# Side-chain swaps in a nanobody against a gammaproteobacterial toxin

Target, a toxin from Gammaproteobacteria: MTLQIHKQALAEQDLLDIWLYSYQQWGEAQADHYLDELNTAMQGLIDYPLAYRERLEFSPPVRICHHARHLIVYVVAERYLHIVRVLHESMDIEVLLSD

Starting nanobody, numbered sequentially along the chain: QVQLVESGGGSVQAGGSLRLSCAASGSLSELLLAGWYRQAPGKQRELVAAISIGGGAAYADFVKGRFTISRDNAKNTVYLQMNSLKPEDTAVYYCKAGKDPLGFSSGKNNYWGQGTQVTVSS

A model of the two together, with the target as the first chain:
């Protein structure tokens, strides 16, 4: 059955911050392009939702897809693929996802 | 269904200031990203400043330091404070807002105002 994507509030905020940063650094066209790439990567997870291992060091466990400069942090539950966060690859995810 | 109405445009001497307002008819808190664009005669429309619902803002290089974007969700209004205006700032200024950053420039689920003229005389 086809999963539906649900972006959690913090993931939506992460995407807004990514767009603003990208616009500030490289302009509108690059910001739009990069957000389209991230969206494509998130949509692609529907085809292989379990391809990335569960990271049991987190509670609850999450799966992480690395795309370009960002980590797409997600969980699969019922009929949804929940995007939990979208974090820059340089961030300390163990600190950010604690608790 | 959101309508955006700009105001605050007008004529000003170089070095002067104007404050543009963009009033939303619906709830601005549903609009995750808002911005101001401008279009001078014979030129393409260009993004001047953007602000997220959380208050983060970004500016085009050509206006950094002179303009400040802000939003007041209680008043359903987005503002552009323009200081130290130059003749090159002469343009029609448009408010734009959208529910989703993933298509902000491409137009889906985005709303545009009708525009307000800003004219800066030397």
């Amino acid at each position: 059955m086809t999963l539906q994507i649900h972006k959690q509030a913090l993931a939506e905020q992460d995407l807004l911050d990514i767009w603003l940063y990208s616009y500030q650094q490289w302009g509108e066209a690059q910001a739009d392009h990069y957000l389209d790439e991230l969206n494509t990567a998130m949509q692609g997870l529907i085809d292989y939702p379990l391809a990335y291992r569960e990271r049991l060091e987190f509670s609850p466990p999450v799966r992480i897809c690395h795309h370009a400069r960002h980590l797409i942090v997600y969980v699969v539950a019922e009929r949804y693929l929940h995007i939990v966060r979208v974090l820059h690859e340089s961030m300390d995810i163990e600190v950010l996802l604690s608790d | 269904q959101v309508q955006l109405v700009e105001s605050g445009g007008g004529s000003v001497q170089a070095g002067g200031s104007l404050r543009l307002s963009c009033a939303a008819s619906g709830s601005l808190s549903e609009l995750l990203l808002a911005g101001w664009y401008r279009q001078a005669p014979g030129k393409q429309r260009e993004l001047v400043a953007a602000i997220s619902i959380g208050g983060g803002a970004a500016y085009a290089d050509f206006v950094k330091g002179r303009f400040t974007i802000s939003r007041d969700n209680a008043k359903n209004t987005v503002y552009l404070q323009m200081n130290s205006l130059k003749p090159e700032d002469t343009a029609v200024y448009y408010c734009k807002a959208g529910k989703d950053p993933l298509g902000f420039s491409s137009g889906k689920n985005n709303y545009w105002g009708q525009g307000t003229q800003v004219t800066v005389s030397s």

All structures and binding outcomes here are computed predictions, not measurements.

## Trial 1: p.Asp100Ser

Q: Is p.Asp100Ser a gain-of-affinity swap?

A: Yes, predicted affinity improves greatly, and this variant becomes the parent sequence for the next swap. Neither aspartate nor serine at this CDR3 position keeps steady contact with the target, although the binder's neighbouring Pro101 now reaches target Trp19. Removing a negative charge may help the loop settle near the target's acidic Glu28 and Asp32.

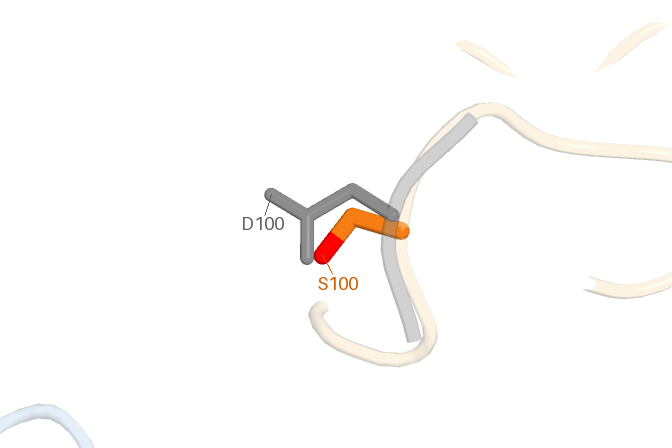
Close-up of p.Asp100Ser, with no target residue near enough to draw; throughout the close-ups, old side chains are gray, new ones orange and target residues blue. The close-ups each come from a single predicted structure, whose polar contacts are dashed; the text follows the consensus of the predictions, so the two can differ.

## Trial 2: p.Phe104Tyr

Q: In terms of binding, is p.Phe104Tyr an improvement or a regression over the parent sequence?

A: A predicted regression, so Phe104 stays. Either ring at this CDR3 position rests against target Trp19. Tyrosine's hydroxyl gains no hydrogen bond to the target, so it may give up contact with water for nothing in return.

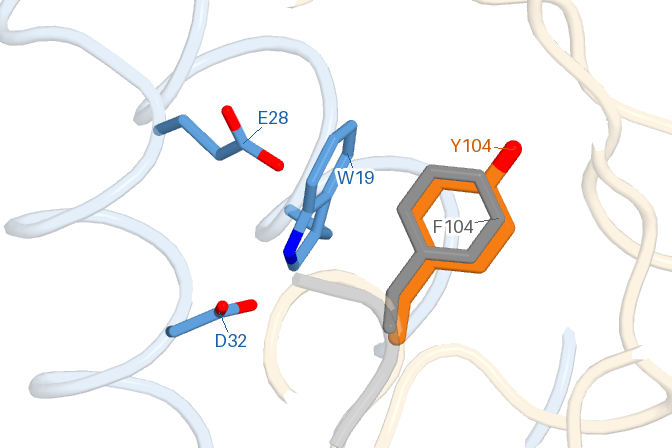
The p.Phe104Tyr swap beside target Trp19, Glu28 and Asp32.

## Trial 3: p.Ala58Tyr

Q: What happens to binding if we go with p.Ala58Tyr?

A: Predicted binding gets much weaker, and the swap is dropped. In CDR2, Ala58 nestles against target Leu20, Tyr23 and Gln24. With tyrosine, the binder cannot be placed reliably on the target, which suggests that a space suited to a methyl group cannot take an aromatic ring.

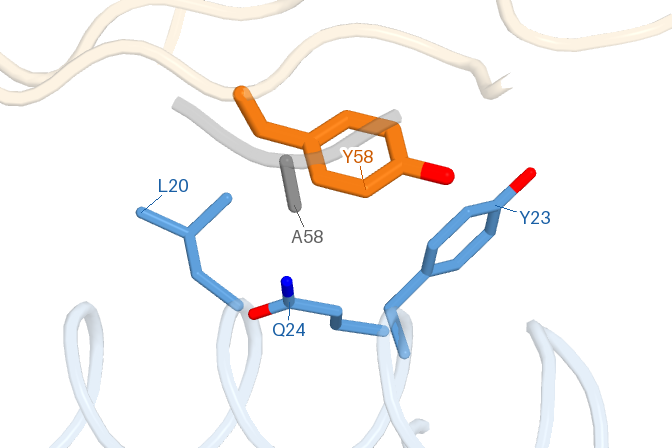
The p.Ala58Tyr swap with target Leu20, Tyr23 and Gln24.

## Trial 4: p.Phe104Trp

Q: Does p.Phe104Trp help or hurt?

A: It helps predicted binding and joins the parent sequence. Tryptophan keeps phenylalanine's contact with target Trp19, and also touches target Glu28 and forms a hydrogen bond with it. Its broader ring and its NH donor may suit this meeting of aromatic and acidic surfaces in a way that tyrosine does not.

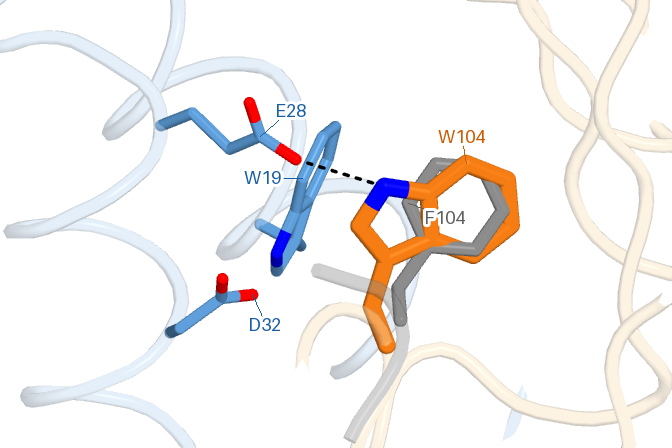
The p.Phe104Trp swap beside target Trp19, Glu28 and Asp32.

## Trial 5: p.Pro101Val

Q: Does p.Pro101Val compromise binding relative to the parent sequence?

A: No, the predictions roughly match, and Pro101 is retained. Both residues fit against target Leu15, Leu16 and Trp19. This CDR3 position seems to be served by a compact nonpolar side chain, with or without proline's rigid ring.

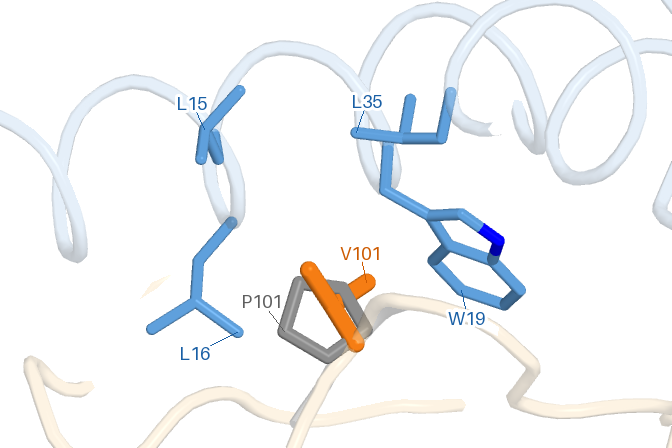
The p.Pro101Val swap with target Leu15, Leu16, Trp19 and Leu35.

## Trial 6: p.Ile51Pro

Q: Is p.Ile51Pro a gain-of-affinity swap?

A: No, it sharply reduces predicted affinity and is discarded. Either residue at this CDR2 position only grazes target Leu20, but with proline the binder shifts. Binder Tyr37 loses its hydrogen bond and packing with target Glu28, and binder Leu33 leaves target Trp19. New contacts from binder Leu32, Ala50 and Ile53 to target Glu12, Leu20 and Gln13, respectively, do not compensate. Proline, which lacks a backbone NH, probably distorts the strand supporting CDR2.

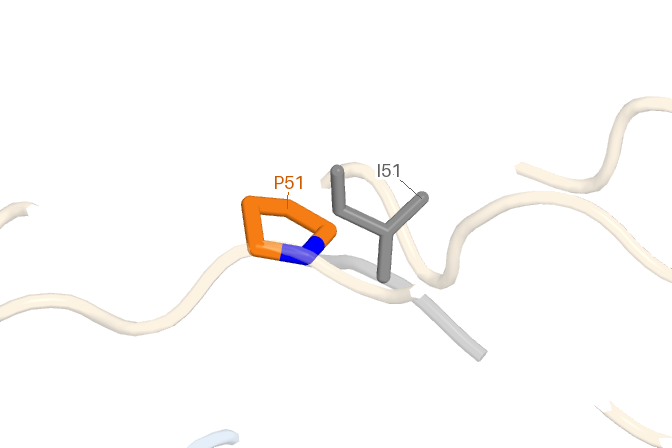
The p.Ile51Pro swap, with no target residue near enough to draw.

## Trial 7: p.Ser52Thr

Q: For binding, is p.Ser52Thr an improvement or a regression?

A: Neither; it is predicted to perform on par, so Ser52 stays in CDR2. Threonine keeps serine's contact with target Leu16 and, being a methyl group larger, also reaches Leu20. Elsewhere, binder Leu102 meets target Leu15, while binder Ser105 trades its hydrogen bond to target Asp32 for simple packing. These small changes may cancel out.

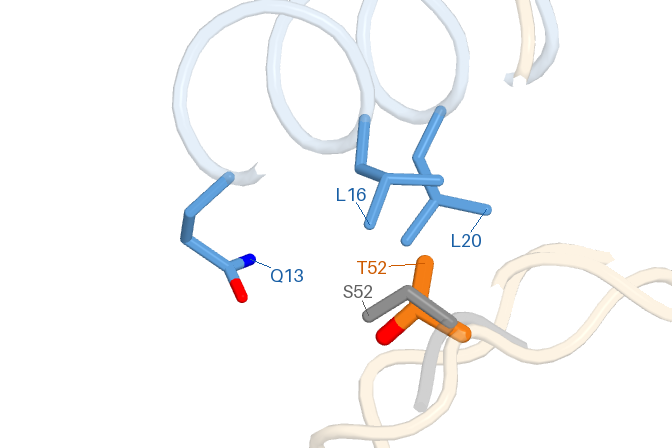
The p.Ser52Thr swap near target Gln13, Leu16 and Leu20.

## Trial 8: p.Ala58Met

Q: What happens to binding with p.Ala58Met?

A: It is predicted to weaken greatly, so Ala58 remains. Alanine's fit against target Leu20, Tyr23 and Gln24 gives way to a complex with no dependable arrangement. Flexible methionine fails as the tyrosine ring does, pointing to size as the likely problem.

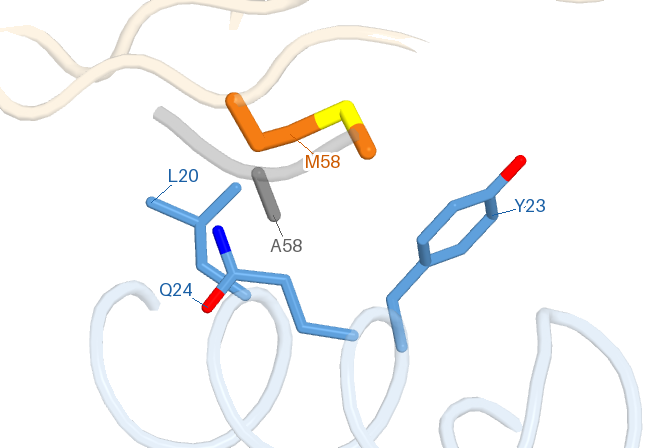
The p.Ala58Met swap with target Leu20, Tyr23 and Gln24.

## Trial 9: p.Gly56Asn

Q: Does p.Gly56Asn help or hurt?

A: Neither, by prediction, and Gly56 is kept. This CDR2 glycine only brushes target Leu20, whereas asparagine forms a hydrogen bond with target Asp17. A bond at the edge of an interface may do little more than replace bonds to water.

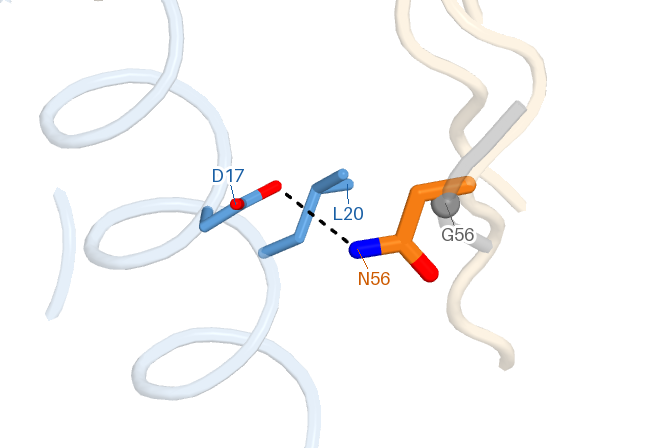
The p.Gly56Asn swap near target Asp17 and Leu20.

## Trial 10: p.Tyr59Val

Q: Does p.Tyr59Val compromise binding relative to the parent sequence?

A: No, computed binding is about equal, and Tyr59 stays. This CDR2 residue hydrogen-bonds to target Gln24 through its backbone, and valine does the same, which probably explains the tolerance. Binder Ala58 loses touch with target Leu20 at no evident cost.

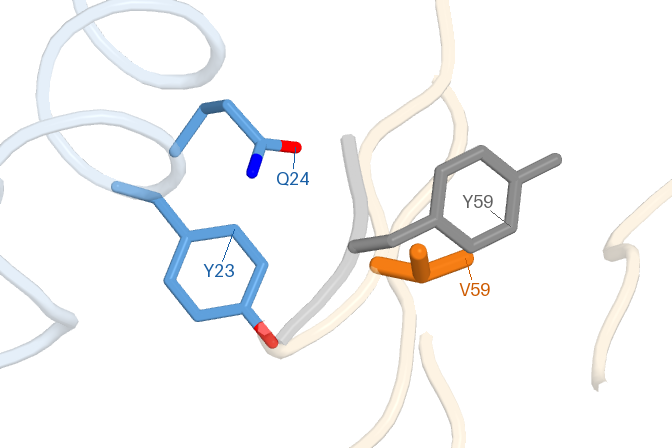
The p.Tyr59Val swap beside target Tyr23 and Gln24.

## Trial 11: p.Leu32Lys

Q: Is p.Leu32Lys a gain-of-affinity swap?

A: Yes, predicted affinity improves, and Lys32 enters the parent sequence. Both side chains at this CDR1 position lie against target Leu16, so the contacts alone do not explain the gain. Lysine's carbon chain may stand in for leucine while its positive tip complements an acidic target.

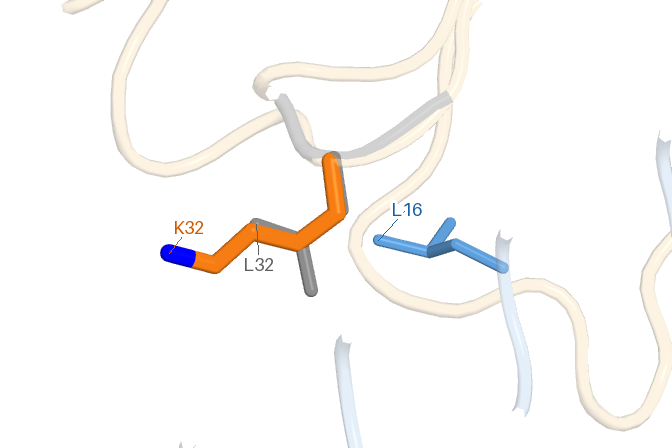
The p.Leu32Lys swap beside target Leu16.

## Trial 12: p.Gly56Asn

Q: With Lys32 now in the binder, is p.Gly56Asn an improvement or a regression?

A: Neither; modelled binding is again on par, and the swap is left out. Asparagine once more replaces a glancing contact with target Leu20 with a hydrogen bond to target Asp17. The change in CDR1 does not appear to make that bond more valuable.

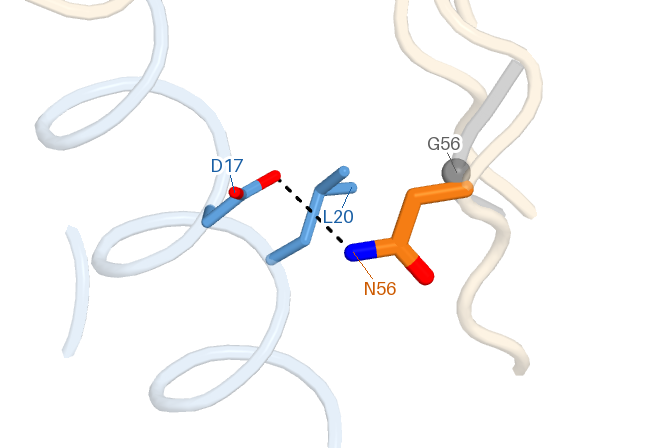
The p.Gly56Asn swap with target Asp17 and Leu20.

## Trial 13: p.Leu33Trp

Q: What happens to binding if we go with p.Leu33Trp?

A: Predicted binding gets far weaker, so Leu33 stays. This CDR1 leucine spans target Leu16, Trp19 and Leu20, while tryptophan reaches only Leu16. Binder Leu47, Ala50 and Ser52 also lose their respective contacts with target Glu28, Trp19 and Leu16. The bulky ring seems to prop the surfaces apart.

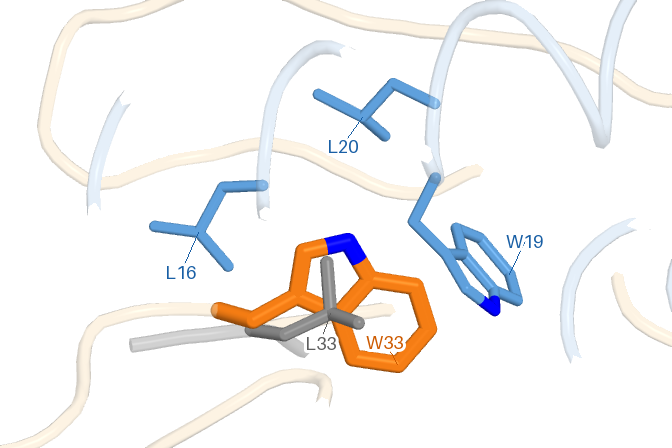
The p.Leu33Trp swap with target Leu16, Trp19 and Leu20.

## Trial 14: p.Ser105Ile

Q: Does p.Ser105Ile help or hurt?

A: Neither; predicted binding hardly moves, and Ser105 is retained in CDR3. Serine touches target Asp32 and hydrogen-bonds to it. Isoleucine gives up that bond but lies across target Asp32, Leu35 and Asp36. Meanwhile, binder Ser52 parts from target Leu16, and binder Pro101 from target Trp19. The wider local packing plausibly just offsets these losses.

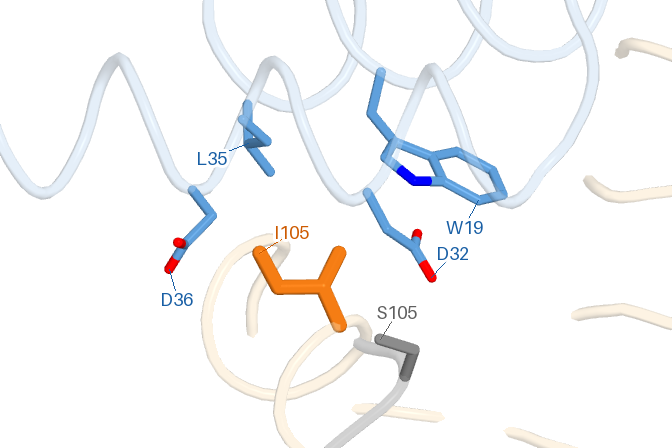
The p.Ser105Ile swap near target Trp19, Asp32, Leu35 and Asp36.

## Trial 15: p.Trp104Thr

Q: Does p.Trp104Thr compromise binding relative to the parent sequence?

A: Yes, it severely compromises predicted binding, and Trp104 stays. Tryptophan leans on target Trp19, whereas threonine merely skims target Asp32 and Asp36. In this parent sequence, Trp104 no longer shows its hydrogen bond to target Glu28, so lost aromatic packing is the likelier cause.

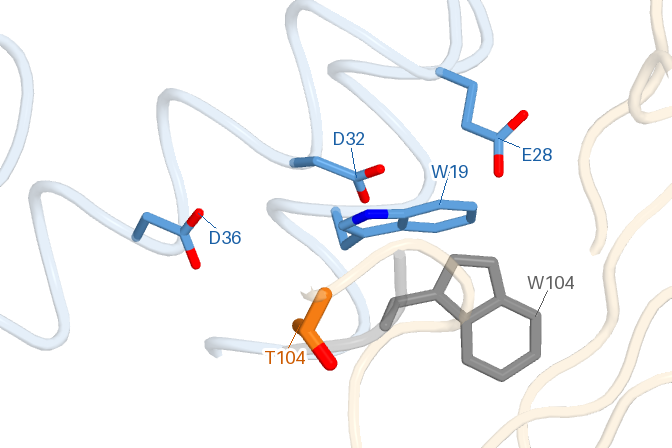
The p.Trp104Thr swap with target Trp19, Glu28, Asp32 and Asp36.

## Trial 16: p.Ala50Phe

Q: Is p.Ala50Phe a gain-of-affinity swap?

A: No, predicted affinity falls steeply, and the swap is rejected. Ala50 in CDR2 sits directly against target Trp19. The phenylalanine variant yields no trustworthy binding geometry, so its contacts are unknown, but crowding of that tryptophan is a reasonable inference.

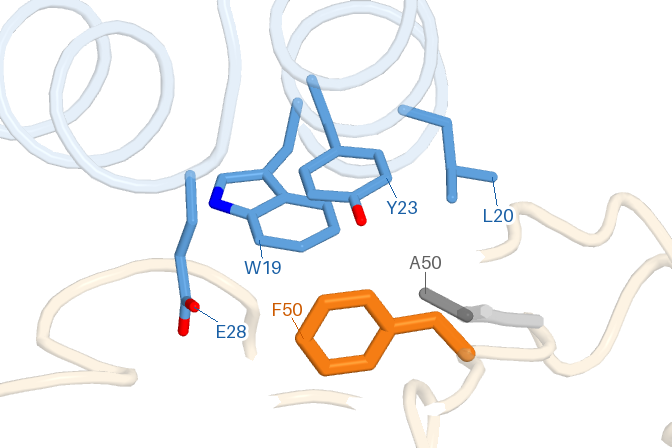
The p.Ala50Phe swap with target Trp19, Leu20, Tyr23 and Glu28.

## Trial 17: p.Ser52Thr

Q: Is p.Ser52Thr an improvement or a regression now that the parent sequence carries Lys32?

A: Neither; it is again predicted to perform on par, and Ser52 remains. Threonine adds target Leu20 to serine's contact with Leu16. Binder Ala50 gains target Tyr23, but binder Leu33 loses target Leu20, so the packing seems simply to be redistributed.

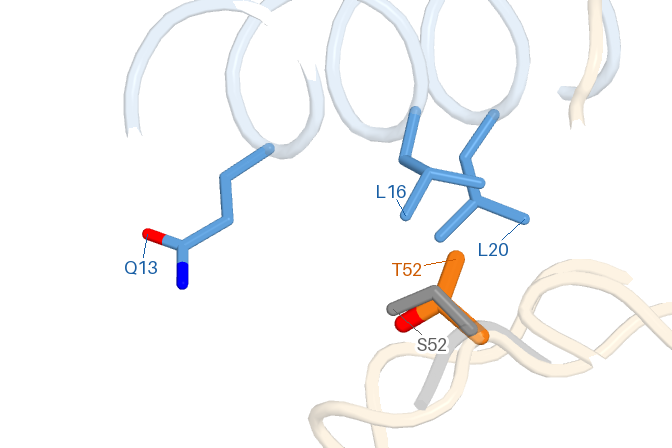
The p.Ser52Thr swap beside target Gln13, Leu16 and Leu20.

## The final design: p.Leu32Lys + p.Asp100Ser + p.Phe104Trp

The best design carries these three swaps and is predicted, with a confidently modelled interface, to bind far better than the starting nanobody.

Final sequence: QVQLVESGGGSVQAGGSLRLSCAASGSLSELKLAGWYRQAPGKQRELVAAISIGGGAAYADFVKGRFTISRDNAKNTVYLQMNSLKPEDTAVYYCKAGKSPLGWSSGKNNYWGQGTQVTVSS

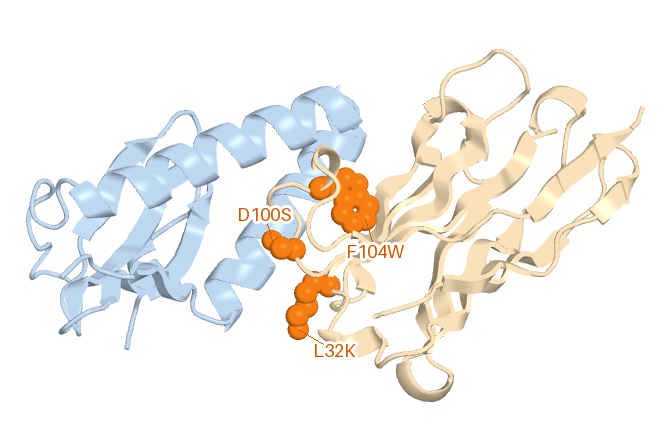
The whole final complex, with the target pale blue, the binder pale orange and the side chains of p.Leu32Lys + p.Asp100Ser + p.Phe104Trp as orange spheres.

## What this target wants from a binder

The predictions favor close nonpolar packing on the target's helical surface around Leu16, Trp19, Leu20 and Tyr23. Binder Leu33, Leu47, Ala50, Pro101 and Trp104 gather around target Trp19. Position 104 does best with a large aromatic side chain, tryptophan ahead of phenylalanine and phenylalanine ahead of tyrosine. Position 33 suits leucine, position 101 accepts proline or valine, and positions 50 and 58 favor a side chain as small as alanine's.

Hydrogen bonds border this patch, from binder Tyr37 to target Glu28 and from the binder backbone to target Tyr23 and Gln24. The predictions also favor serine over aspartate at binder position 100 and lysine over leucine at 32, possibly because the target is acidic.

The swaps tried at binder positions 52, 56, 59 and 105 leave predicted binding about level, even when they add contacts. The changes to avoid, by these predictions, are extra bulk at 33, 50 or 58, proline at 51, and loss of the aromatic ring at 104.